Researcher: The target is the bleomycin resistance protein: MTIEFESVIPILRVFDITKADEFYLGYLGFKVDWDHVFDNGPLYRQVSRGGLVLHLSEHHGDGSPGIHVRVAMKGLTAYHAELQTKAYPYMRPGIEEGPVPGTEEIAVIDPFGNRITFCQDKE

The starting minibinder is: SIEENLQFLLDVIRNQVEEAKPGDKDYIQFVKDQIEILDKKLKEAGGYPKIEKELDKLQKEIEEIENQ

Co-folded model of the target and the binder:
Amino acid sequence: MTIEFESVIPILRVFDITKADEFYLGYLGFKVDWDHVFDNGPLYRQVSRGGLVLHLSEHHGDGSPGIHVRVAMKGLTAYHAELQTKAYPYMRPGIEEGPVPGTEEIAVIDPFGNRITFCQDKE
Amino acid sequence: SIEENLQFLLDVIRNQVEEAKPGDKDYIQFVKDQIEILDKKLKEAGGYPKIEKELDKLQKEIEEIENQ
Repeated sequence: MTIEFESVIPILRVFDITKADEFYLGYLGFKVDWDHVFDNGPLYRQVSRGGLVLHLSEHHGDGSPGIHVRVAMKGLTAYHAELQTKAYPYMRPGIEEGPVPGTEEIAVIDPFGNRITFCQDKE
Repeated sequence: SIEENLQFLLDVIRNQVEEAKPGDKDYIQFVKDQIEILDKKLKEAGGYPKIEKELDKLQKEIEEIENQ
């Protein structure tokens, strides 16, 4: 039997599910896959879009505030155009040159300080 | 702990206030909404006067930026 790693699922700390939904569902276009509530307590949620899967957690200790996740993708220009059409008033990120020549990226920051950078090689 | 969660959100809001610029109405409103979220959580939890005091300070700061 061969050990195979398939994917990484980042866990992002969130402090208010309504604001998380506005950002992850309304702005970024993710869908909720499932919710789980532990012991009268905080919500733990899976959201996804295509091959990108994230966990959103209200649990103390599930992640540091201000985590930065980089997401490699195709179709960055199309995603940028989509984000520009959204009614999310708190940011309008542009496409910028990435840290390596020949790459480009869009960075967004959620209400809780989590930073997501969508990046690709330039065509 | 509850206190660690409240402190984490306070630290996030402090950074957001530091990033706010006069005339950026949308970002200023976003920060004010964040302050309301923490304020509601503090009312529900009770008993965290140091965090409440810091939040009051941040609220005054964002209002000053708003009025510039």

Modeller: The structures and binding effects discussed here are all computed predictions, not experimental findings.

Researcher: In the binder's first helix, F8 rests against target F15 and P65. Does F8V weaken binding?

Modeller: No, predicted binding is about the same, so the start remains our reference. Valine reaches both residues, suggesting the ring adds little.

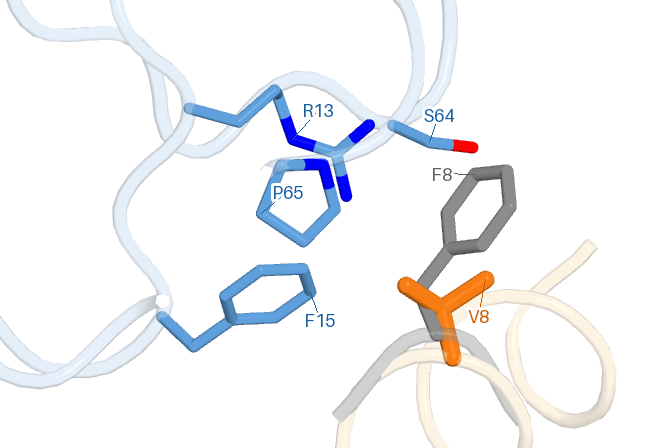
F8V near target R13, F15 and P65, with the old side chain gray, the new one orange and target residues blue. In every panel, a dashed line is a polar contact in that particular model; the text follows the consensus of the predictions, so the two can differ.

Researcher: In the second helix, binder I37 lies against target D16 and K19. Does the I37Y mutant hold on more tightly?

Modeller: Seemingly not; its modelled grip loosens, so I37 stays. No reliable bound arrangement emerges to explain why.

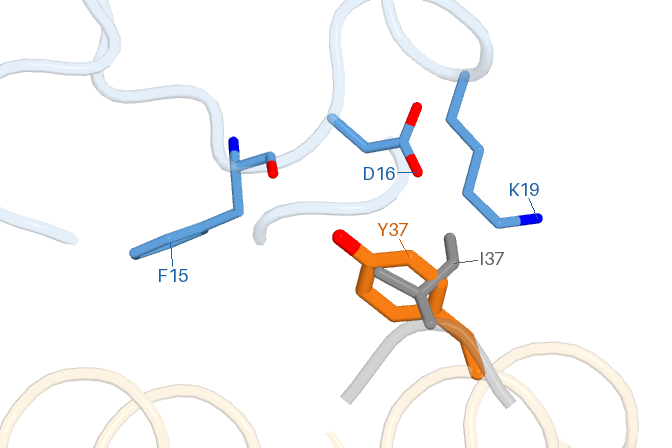
I37Y beside target F15, D16 and K19.

Researcher: Binder L9 touches target F15. Should I worry that L9Y might wreck binding?

Modeller: No, it is predicted to enhance it, and this mutant becomes the reference. Tyrosine spans target F15 and F112, probably covering that aromatic patch more fully. Binder K41 also trades packing against target F15 for a salt bridge with D16.

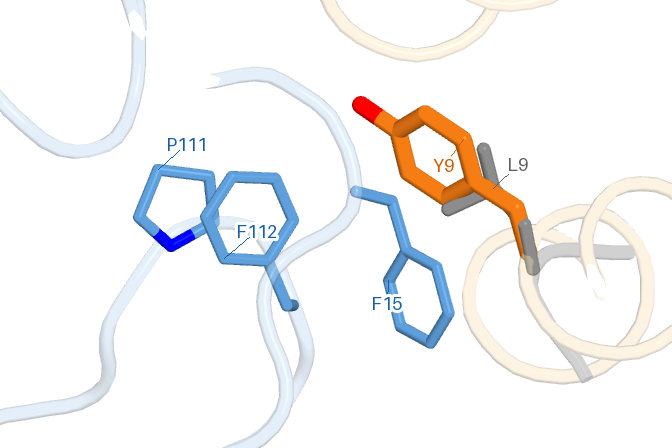
L9Y beside target F15, P111 and F112.

Researcher: Binder N5 hydrogen-bonds to target R13, and I37 meets target D16 and K19. How would N5V+I37D change engagement?

Modeller: Predicted engagement weakens, so neither swap stays. Valine loses the hydrogen bond and only grazes target F15. Aspartate pairs with target K19 but sits near the similarly negative D16. Either swap could be responsible.

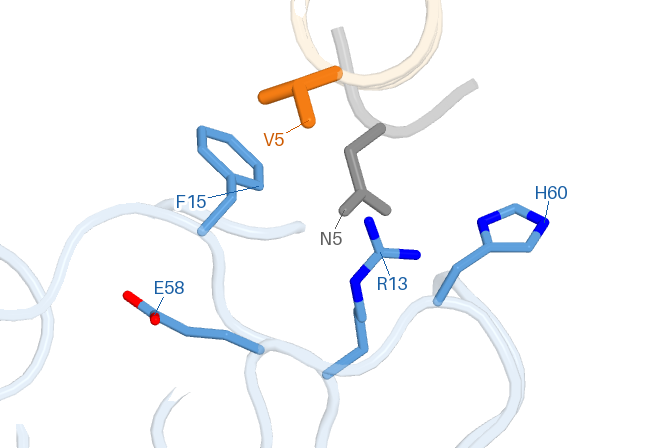
N5V beside target R13, F15, E58 and H60.

Researcher: N5Y alone replaces that same partner of target R13. Is it beneficial, detrimental or neutral?

Modeller: Detrimental in the prediction, so N5 stays. Tyrosine still hydrogen-bonds to target R13 and packs against F15 and H60, but binder F8 loses target F15 and binder K41 loses its salt bridge. The ring may displace neighbouring contacts.

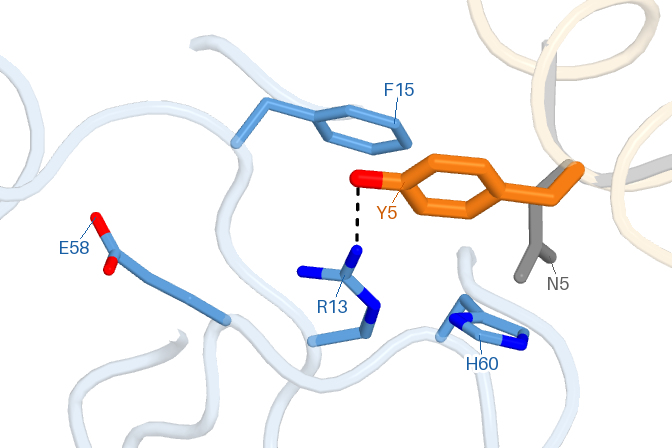
N5Y near target R13, F15 and H60, with the old binder laid onto the new pose.

Researcher: Binder Y9 spans target F15 and F112. Does Y9V weaken binding?

Modeller: Yes, predicted binding falls sharply, and we keep Y9. There is no dependable pose to inspect, but valine is plausibly too short to span both rings.

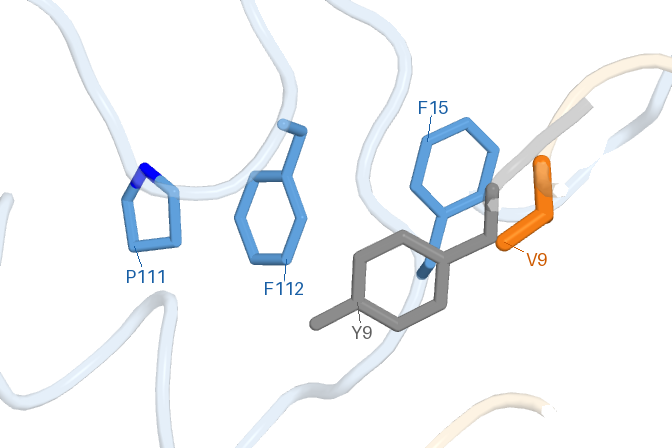
Y9V beside target F15, P111 and F112.

Researcher: Binder D26 skims target P89 and Y90, while Q34 touches target P111 and hydrogen-bonds to its backbone. Does D26Y+Q34W hold on more tightly?

Modeller: Seemingly not; its computed grip loosens greatly, and the reference stands. The binder finds no convincing placement. Added bulk may be the problem, though I cannot separate the two swaps.

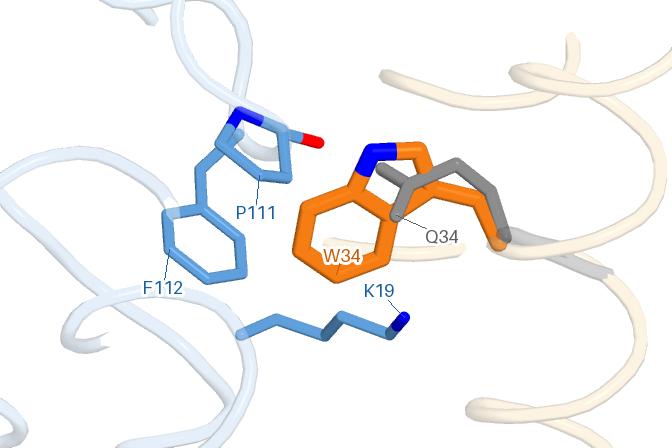
Q34W near target K19, P111 and F112, with the mutant laid onto the earlier design's pose.

Researcher: Binder F8 still contacts target F15 and P65. I'm worried F8E might wreck binding. Should I be?

Modeller: No, predicted binding improves greatly, making this the reference. Glutamate keeps both contacts and adds a salt bridge to target R13 and a hydrogen bond to H60. These likely outweigh the loss of binder Q34's bond to the target backbone.

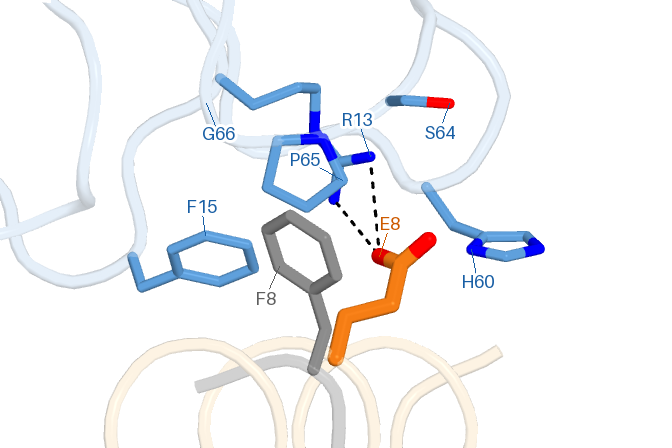
F8E among target R13, F15, H60 and P65.

Researcher: Binder E8 now engages target R13, F15, H60 and P65. How would E8L change engagement?

Modeller: It weakens in the model, so E8 stays. Leucine retains only target F15 and has no polar group to offer R13 or H60, which probably explains the drop.

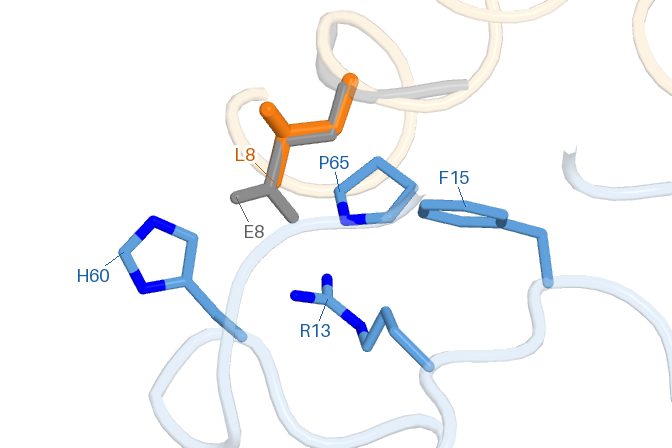
E8L among target R13, F15, H60 and P65.

Researcher: E8H also replaces the glutamate paired with target R13. Beneficial, detrimental or neutral?

Modeller: Detrimental, by prediction, and E8 stays again. Histidine touches target F15 and P65 and hydrogen-bonds to R13, but lacks the salt bridge and the H60 contact. Polarity alone seems a poor substitute for negative charge.

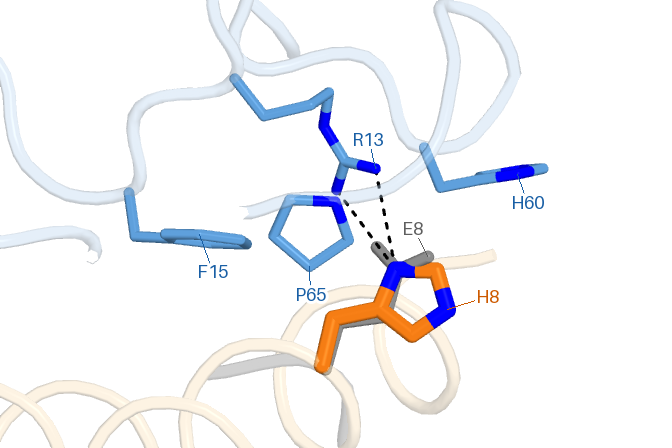
E8H among target R13, F15, H60 and P65.

Researcher: Back to binder I37, against target D16 and K19. Does I37E weaken binding?

Modeller: No, computed binding looks largely unaffected, and we keep I37. Glutamate packs against both residues despite sharing D16's charge. Its flexibility and the nearby positive K19 may soften the repulsion.

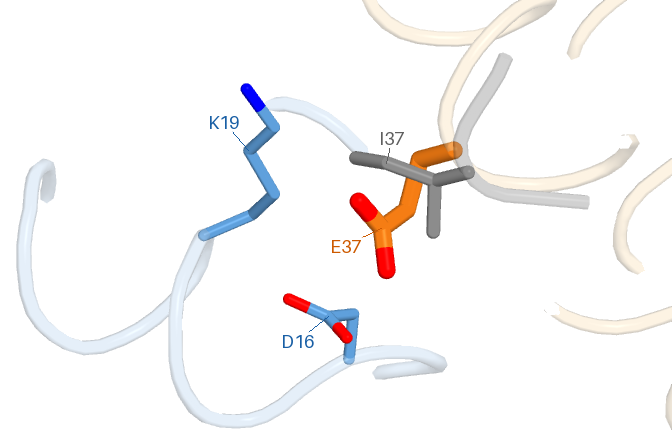
I37E beside target D16 and K19.

Researcher: Binder Y9 covers target F15 and F112, and F30 covers target Y90, D110 and P111. Does Y9R+F30I hold on more tightly?

Modeller: Seemingly not; its predicted grip is far looser, so both swaps are dropped. No trustworthy pose results. Removing two packing rings may be costly, but their shares are unknown.

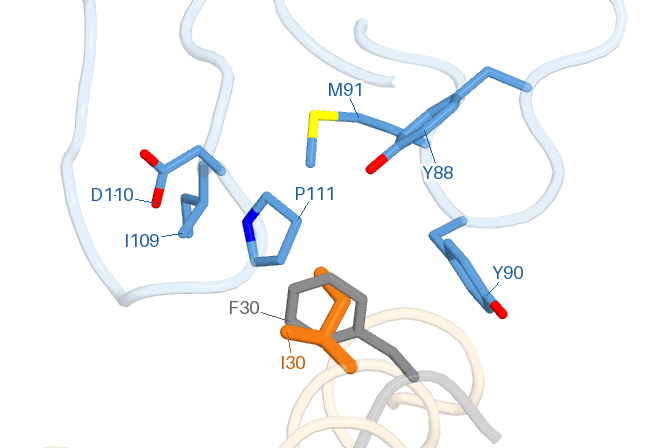
F30I near target Y90, D110 and P111.

Researcher: Binder D26 only brushes target P89 and Y90. Should I worry about D26P wrecking binding?

Modeller: No, it is expected to strengthen binding, and it joins the reference. Proline settles against target Y90, plausibly because its nonpolar ring suits an aromatic surface. It also sits early in the second helix, where proline is more easily tolerated.

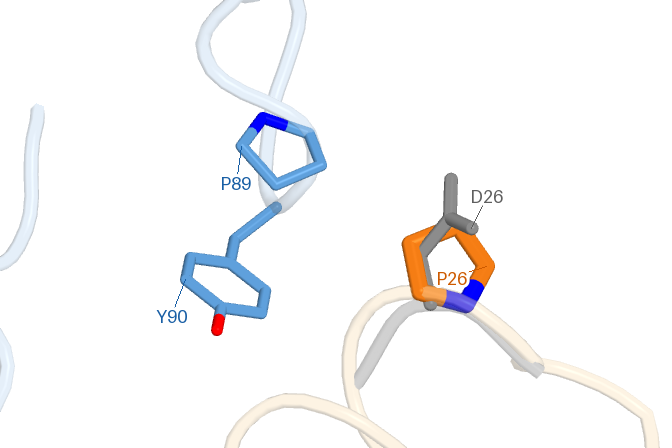
D26P beside target P89 and Y90.

Researcher: Binder I37 still meets target D16 and K19. How would I37Y change engagement in this reference?

Modeller: Modelled engagement weakens greatly, so I37 remains. Tyrosine keeps both contacts and hydrogen-bonds to D16, but binder E4, E8 and P26 lose packing against target H60, P65 and Y90, respectively. Its bulk may shift the whole binder.

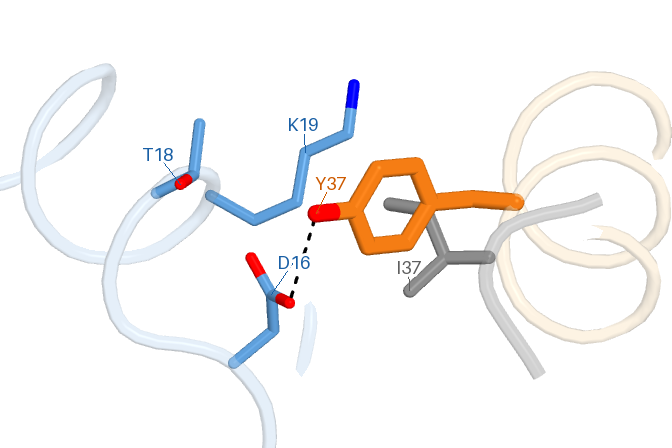
I37Y beside target D16, T18 and K19.

Researcher: S1, at the binder's tip, scarcely reaches target H60. Which label fits S1G: beneficial, detrimental or neutral?

Modeller: Neutral in the prediction, so S1 stays. Glycine makes the same marginal contact, suggesting this side chain contributes little.

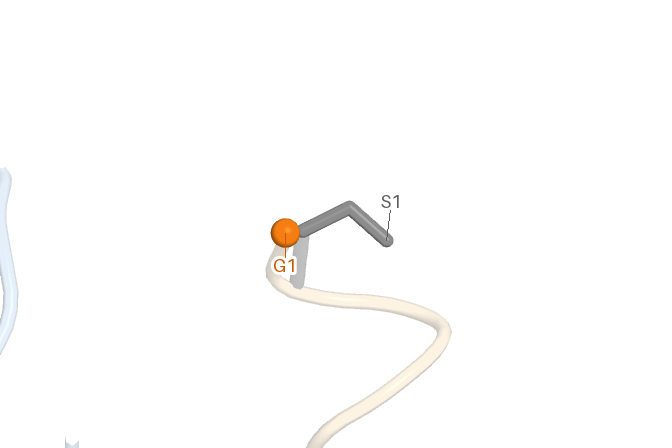
S1G, with no target residue close enough to draw.

Researcher: Binder Q34 rests against target P111. Does Q34F weaken binding?

Modeller: Yes, by a large predicted margin, so the reference holds. Phenylalanine touches target K19 and P111, but binder Y9 loses target F112. A ring here may disturb the neighbouring aromatic packing.

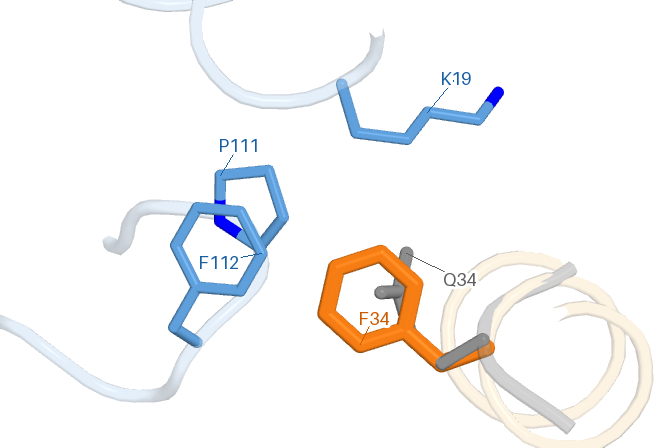
Q34F beside target K19, P111 and F112.

Researcher: Binder F30 sits against target Y90 and P111, and Q34 against that same proline. Does F30M+Q34N hold on more tightly?

Modeller: Seemingly yes; its modelled grip tightens, and both swaps are kept. Methionine preserves both contacts, while asparagine hydrogen-bonds to target P111's backbone. Binder V12 gains target F15, though binder E8 loses target P65. Smaller side chains may fit more closely, but neither swap can take the credit alone.

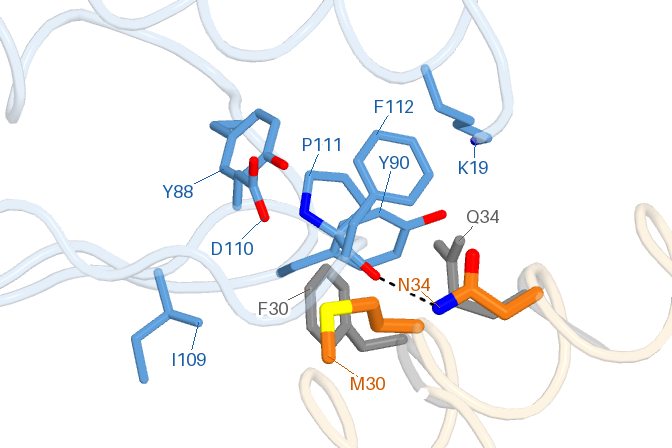
F30M+Q34N near target K19, Y90, P111 and F112.

Researcher: Which design ranks best overall?

Modeller: The one carrying F8E+L9Y+D26P+F30M+Q34N, predicted to bind far better than the start, with a confidently modelled interface: SIEENLQEYLDVIRNQVEEAKPGDKPYIQMVKDNIEILDKKLKEAGGYPKIEKELDKLQKEIEEIENQ

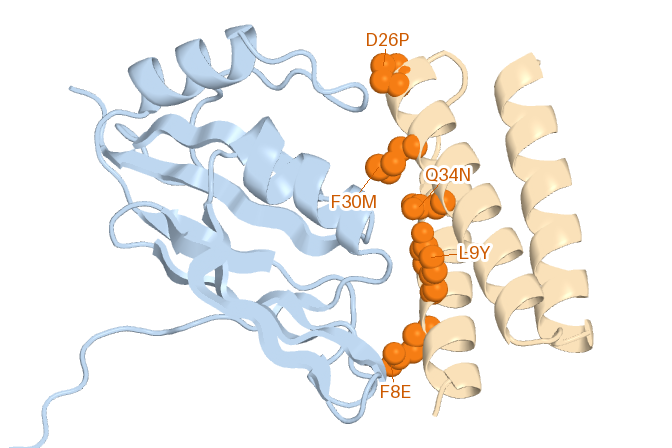
The final complex, with the target pale blue, the binder pale orange and side chains that differ from the start as orange spheres.

Researcher: What does this target want from a binder?

Modeller: On the first helix, the predictions favor glutamate at 8, facing target R13 and H60, and tyrosine at 9, spanning target F15 and F112. Binder N5 adds a hydrogen bond to target R13, and binder V12 adds nonpolar packing.

On the second helix, they favor proline at 26 against target Y90. They also favor methionine at 30 together with asparagine at 34, which supply packing and a backbone hydrogen bond at target P111. Position 37 accepts isoleucine or glutamate, while binder K41 pairs with target D16.

The predictions argue against aromatic rings at 5, 34 and 37, a short side chain at 9, and losing the negative charge at 8. A larger residue can gain contacts locally while costing the binder others across the interface.